A nanobody against a cyanobacterial MpsC domain protein

The site posed a problem of mixed chemistry. Along a helix and a neighbouring strand, aliphatic side chains lay close to lysine and arginine, so a binder had to cover nonpolar surface beside charges that are costly to remove from water. The target was the Na+-translocating membrane potential-generating system MpsC domain-containing protein from Cyanophyceae, and the binder was a nanobody.

Target sequence, possibly one domain of the protein: MEKQLYNLHPLKAPIENEVRRLFKIALGYELCQVECRVLESFDIVINVERRYSATESFLLQQCQPELAYDIGLTINQTLKGKLALSLIREFDLGVVEISLLEPATPRNFGLFVLIDRQPAKLSYLAGSK

Starting nanobody: QVQLVESGGGLVQVGGSLRLSCVVSGSISNILLMGWYRQAPGKRREMVADILSFGYADYAGSVKGRFTISRDNAKKTSYLQMNNVKPEDTGVYYCRLDYGRTYWGQGTQVTVSS

Numbering runs sequentially along each chain, not by an antibody scheme, and all edits were made in the binder. Every structure and effect described here was computed, and none was confirmed by experiment.

At the start, the binder's CDR2 laid Leu52, Phe54 and Tyr56 around target Gly81 in the helix, while binder Asp50 and Asp58 formed salt bridges with target Arg89. From CDR1, Leu32 and Leu33 together covered target Leu85, Ile88, Val95 and Val96. From CDR3, Asp98 met target Ile88 and Tyr99 met target Val96.

1. Ser29Asp, in CDR1, was predicted to improve binding over the starting design. Neither serine nor aspartate held a steady contact with the target, so the contacts did not explain the gain. An added negative charge may have suited the basic site at a distance. This mutant became the running best.

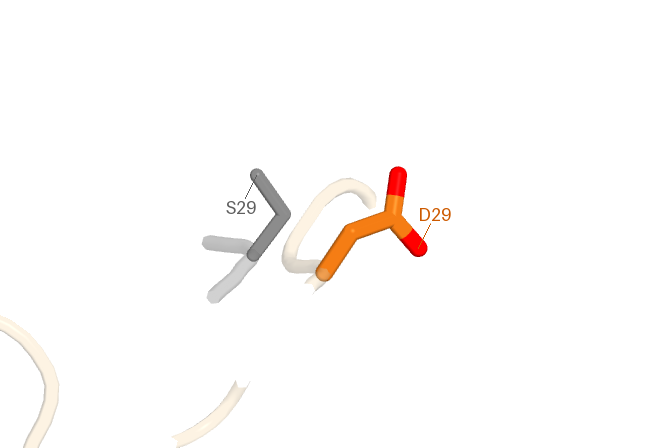
Ser29Asp, with the old side chain gray and the new one orange; target residues, blue in the close-ups, were too distant to draw here. Here and below, any dashes link polar atoms that lie close in one sampled model; some don't hold up in repeat predictions, and the text doesn't count them.

2. Asp98Val, in CDR3, brought a large predicted loss of binding and was discarded. Valine lay against target Ile88 as aspartate had, while binder Tyr56 lost touch with target Thr78. A nonpolar partner for isoleucine seemed a natural match, so the aspartate may have had another role, such as shaping its loop.

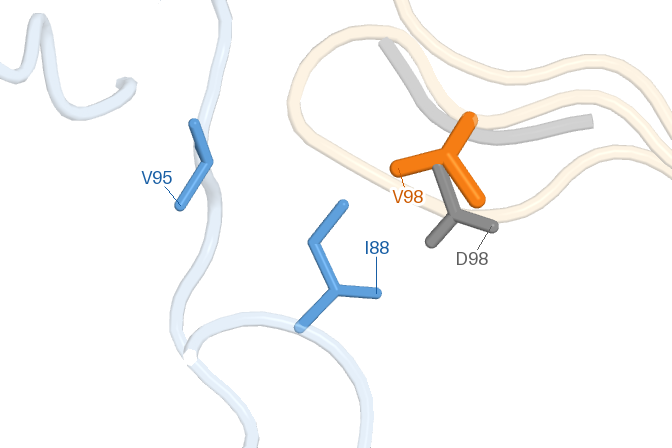
Asp98Val beside target Ile88 and Val95.

3. Leu52Phe, Phe54Ile and Tyr99Met together were predicted to impair binding severely. In the running best, binder Leu52 covered target Gly81, Ala84 and Leu85, binder Phe54 reached target Lys80, Gly81 and Ile98, and binder Tyr99 met target Val96. The mutant could not be placed reliably and was dropped. Exchanging ring and branched shapes may have spoiled the fit to the helix, but no single edit could be blamed.

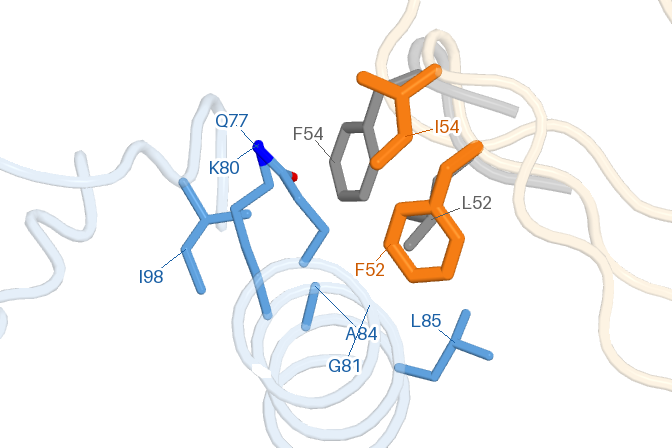
Leu52Phe and Phe54Ile laid onto the earlier pose, with target Gln77, Lys80, Gly81, Ala84, Leu85 and Ile98.

4. Gly100Asp, in CDR3, gave a large predicted loss. The glycine had skimmed target Gly94, Val95, Val96, Asp116 and Lys121, whereas the mutant had no well-defined binding mode. There may have been too little room for a side chain, particularly an acidic one near target Asp116. Glycine was retained.

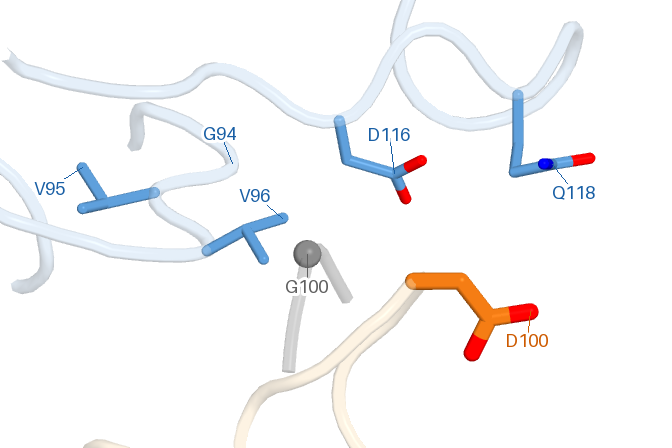
Gly100Asp laid onto the earlier pose, with target Gly94, Val95, Val96, Asp116 and Gln118.

5. Combining Leu33Ile, Leu52Phe and Asp98Lys was predicted to impair binding greatly. The original residues had covered the target helix from Gly81 to Ile88, and no dependable complex emerged without them. Altered branching, added bulk and reversed charge were all possible causes. Phenylalanine at binder position 52 was shared with mutant 3, a suggestive but inconclusive link. None of the edits was kept.

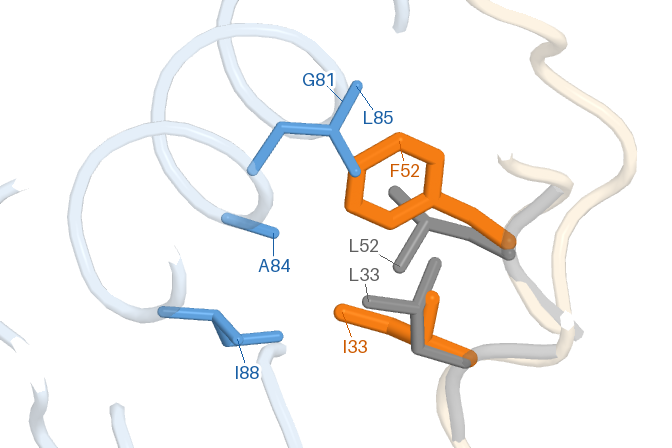
Leu52Phe and Leu33Ile laid onto the earlier pose, with target Gly81, Ala84, Leu85 and Ile88.

6. Leu52Ser alone produced a large predicted loss and was rejected. Leucine had rested on target Gly81, Ala84 and Leu85; with serine, the binder's placement became uncertain. Glycine and alanine leave a shallow hollow on a helix, which leucine probably filled and a short, polar side chain could not.

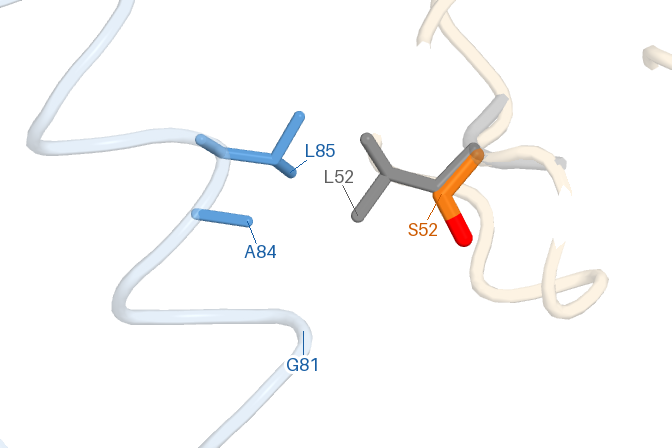
Leu52Ser laid onto the earlier pose, facing target Gly81, Ala84 and Leu85.

7. Arg101Ser, in CDR3, left predicted binding essentially unchanged. Arginine had only grazed target Lys121, and serine made equally marginal contact with target Asp116 and Gln118. This suggested a peripheral position where length and charge counted for little. The running best kept its arginine.

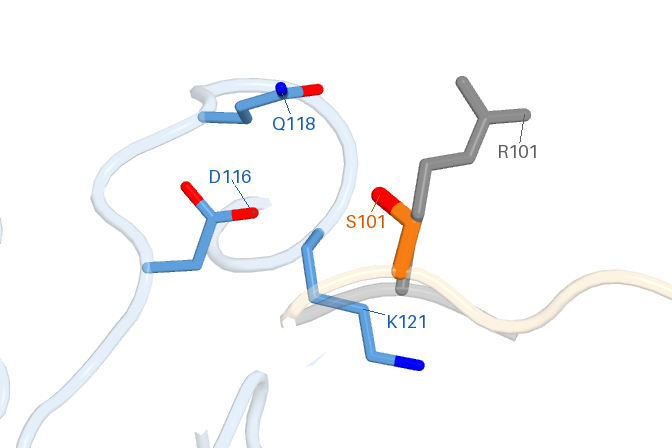
Arg101Ser near target Asp116, Gln118 and Lys121.

8. The mutant carrying Leu52Met, Asp58Leu and Arg96Phe showed a large predicted loss. It replaced the leucine on the helix, removed a carboxylate paired with target Arg89, and put a ring where binder Arg96 had brushed target Ile88. No trustworthy arrangement was obtained, and the three effects could not be separated. The mutant was set aside.

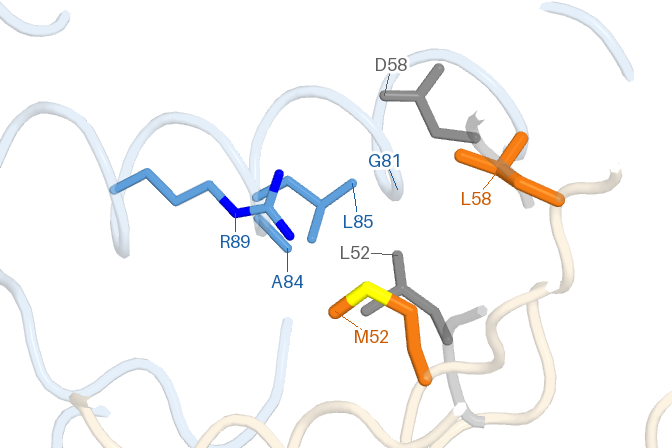
Leu52Met and Asp58Leu with target Gly81, Ala84, Leu85 and Arg89.

9. Tyr56Trp, in CDR2, was predicted to impair binding sharply and was not kept. Tryptophan covered the same target residues as tyrosine, Thr78, Gly81, Lys82 and Leu85, but lacked the hydrogen bond to Lys82, and the binder shifted. Its Phe54 left target Gly81, and its Asp58 switched from target Arg89 to Lys82. Target Arg89 gained a hydrogen bond from binder Tyr37 but also came near the like charge of binder Arg96. The larger ring apparently fitted only by disturbing its neighbours.

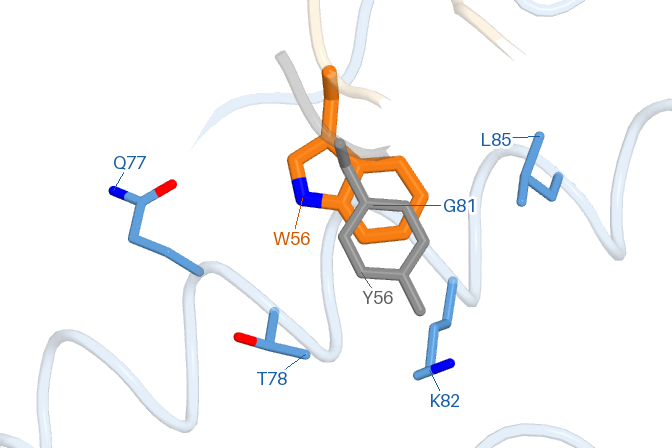
Tyr56Trp against target Gln77, Thr78, Gly81, Lys82 and Leu85.

10. Ala57Ile, in CDR2, yielded a predicted gain. Neither residue touched the target consistently, and binder Leu52 lost its contact with target Ala84, so the contacts offered no explanation. A beta-branched residue may have steadied the backbone between binder Tyr56 and Asp58. The edit joined Ser29Asp in the running best.

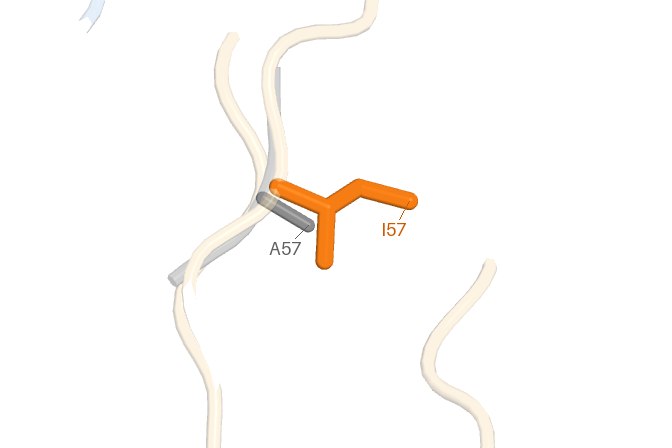
Ala57Ile, with no target residue near enough to be drawn.

11. Asp98Val, now made in the design carrying Ala57Ile, was again predicted to impair binding, plainly though less severely. Valine preserved the contact with target Ile88, but binder Leu33 lost its own contact with that residue. In both backgrounds the edit cost a contact elsewhere, which hinted at an indirect effect on how the binder sat. Aspartate stayed.

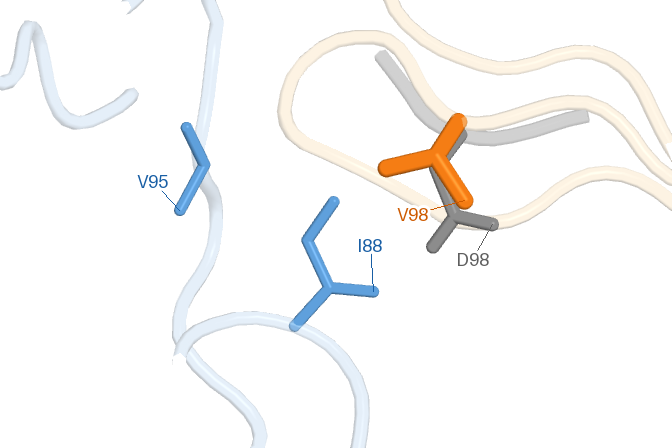
Asp98Val in this background, with target Ile88 and Val95.

12. Leu32Phe, Tyr56Phe and Tyr99Lys together were predicted to improve binding, and all three entered the running best. Binder Phe32 kept the leucine's contacts with target Ile88, Val95 and Val96 and added Ala84, Glu97 and Ile98, spanning helix and strand more fully. Binder Phe56 preserved the tyrosine's packing without its hydrogen bond to target Lys82, and binder Lys99 still lay on target Val96. Elsewhere, the binder's framework Met47 came against target Arg89, while its Asp98 left target Ile88. The wider reach of Phe32 was a plausible source of the gain, but no mutant isolated it.

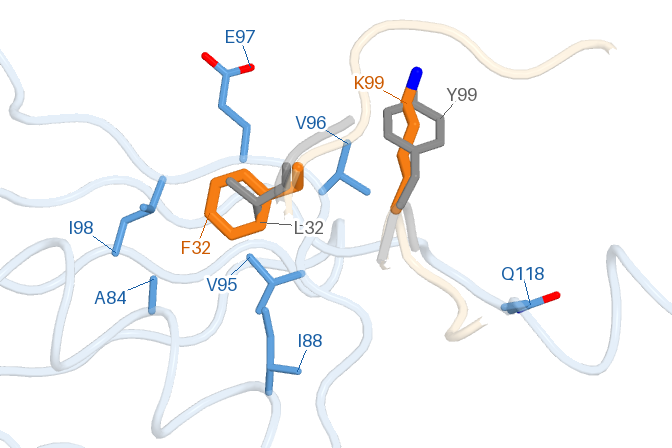
Leu32Phe and Tyr99Lys with target Ala84, Ile88, Val95, Val96, Glu97, Ile98 and Gln118.

13. Phe56Val led to a large predicted loss. The ring had spanned target Thr78, Gly81, Lys82 and Leu85, whereas valine reached only Gly81, and binder Met47 parted from target Arg89. Taken with mutant 9, this suggested a narrow size window, with valine too small, tryptophan too large and a single ring about the size of the space. Phenylalanine remained.

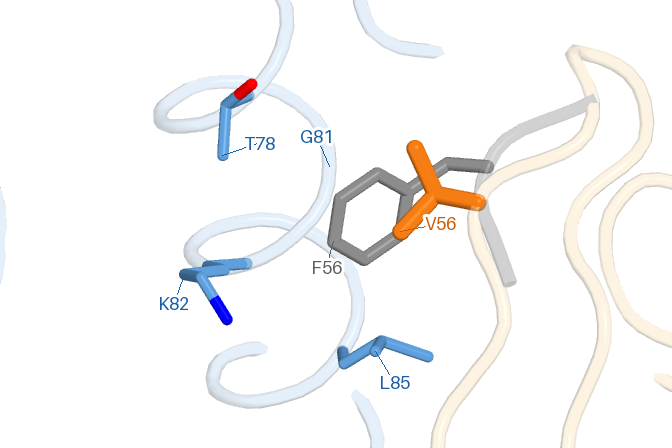
Phe56Val facing target Thr78, Gly81, Lys82 and Leu85.

14. Asp58Glu, Arg96Lys and Arg101Gly were jointly predicted to impair binding heavily and were discarded. Glutamate kept both the packing against target Leu85 and the salt bridge to target Arg89. The faint contacts of binder Arg96 with target Ile88 and of binder Arg101 with target Asp116 vanished, as did the contact of binder Met47 with target Arg89. These modest changes did not readily explain so large a loss. Strain in the longer acid or a looser CDR3 may have contributed.

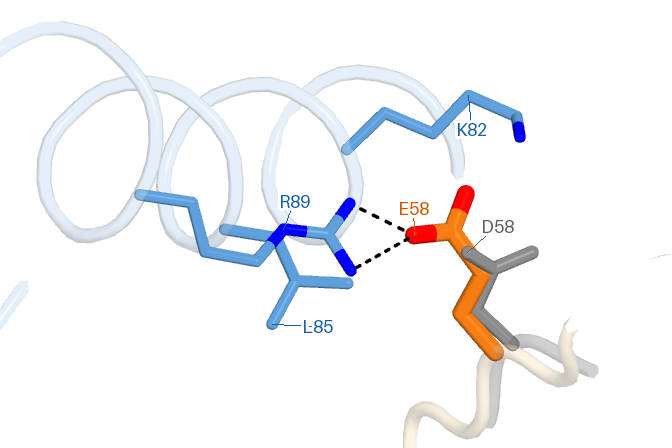
Asp58Glu beside target Lys82, Leu85 and Arg89.

15. Asp58Met resulted in a predicted loss and was not adopted. Methionine still lay against target Leu85 but could not form the salt bridge to target Arg89, which also lost its contact with binder Met47. Nonpolar packing alone appeared insufficient to replace the carboxylate.

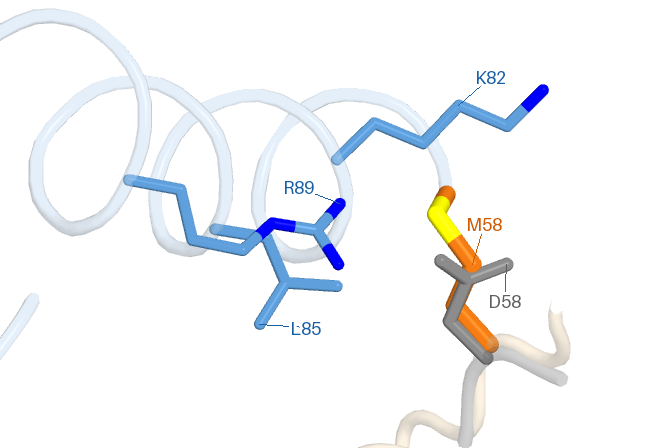
Asp58Met with target Lys82, Leu85 and Arg89.

16. Asp50Ile, in CDR2, was predicted to impair binding severely, so aspartate was kept. The edit traded a salt bridge with target Arg89 for packing against target Leu85. Binder Leu52 also lost target Gly81, and binder Met47 lost target Arg89. The loss exceeded that in mutant 15, suggesting that Asp50 was the more important of the binder's two acids here, although the replacements differed.

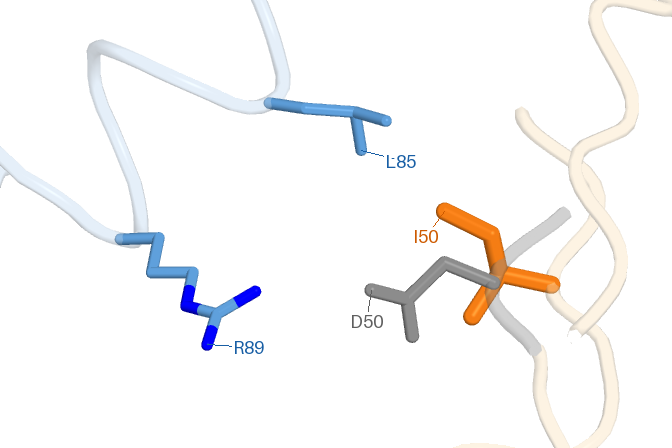
Asp50Ile beside target Leu85 and Arg89.

17. Asp50Trp, Phe56Arg and Gly100Ala together gave a large predicted loss, and the mutant could not be positioned with confidence. The edits removed a partner of target Arg89, put a positive charge where a ring had lain on target Lys82, and added a methyl group where the binder's backbone had hydrogen-bonded to that of target Val95. Any of these could have been responsible, and none was carried forward.

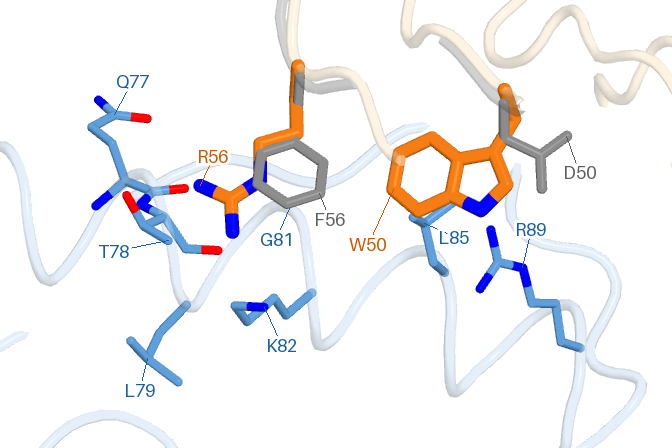
Phe56Arg and Asp50Trp laid onto the earlier pose, with target residues including Thr78, Gly81, Lys82, Leu85 and Arg89.

The best design overall was mutant 12, which carried Ser29Asp, Leu32Phe, Tyr56Phe, Ala57Ile and Tyr99Lys. It showed a large predicted gain over the start, and its interface was modelled with confidence.

Final nanobody: QVQLVESGGGLVQVGGSLRLSCVVSGSIDNIFLMGWYRQAPGKRREMVADILSFGFIDYAGSVKGRFTISRDNAKKTSYLQMNNVKPEDTGVYYCRLDKGRTYWGQGTQVTVSS

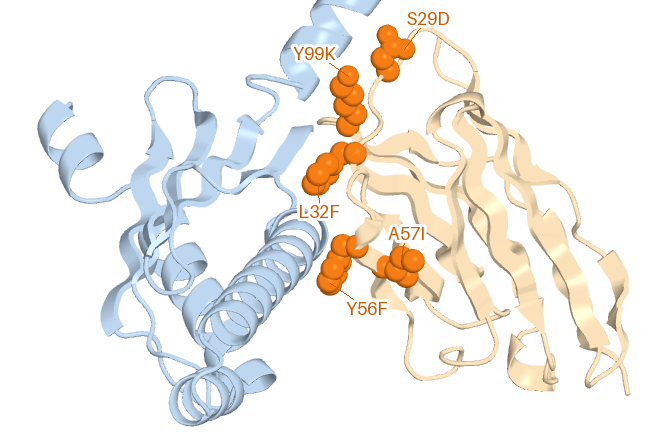
The final complex, with the target pale blue, the binder pale orange and the side chains that differ from the start as orange spheres.

The predictions favored a binder that covered the target helix with closely sized nonpolar side chains: leucine at position 52 over target Gly81 and Leu85, and a single aromatic ring at 56 across target Thr78, Gly81, Lys82 and Leu85. The favored design also linked helix to strand through its Phe32 and Phe54 and touched target Val96 with its Lys99, although these positions were never edited alone. Beside this patch, the predictions favored aspartates at binder positions 50 and 58, both paired with target Arg89, against which binder Met47 also rested. In CDR3 they favored Gly100, its backbone bonded to target Val95, and aspartate over valine at 98. Binder Asp29 and Ile57 helped without steady contact, while position 101 tolerated serine.

The changes to avoid, by the same predictions, were nonpolar replacements for either acid facing target Arg89, a small polar residue at binder position 52, a side chain much smaller or larger than phenylalanine at 56, and an acidic side chain at 100.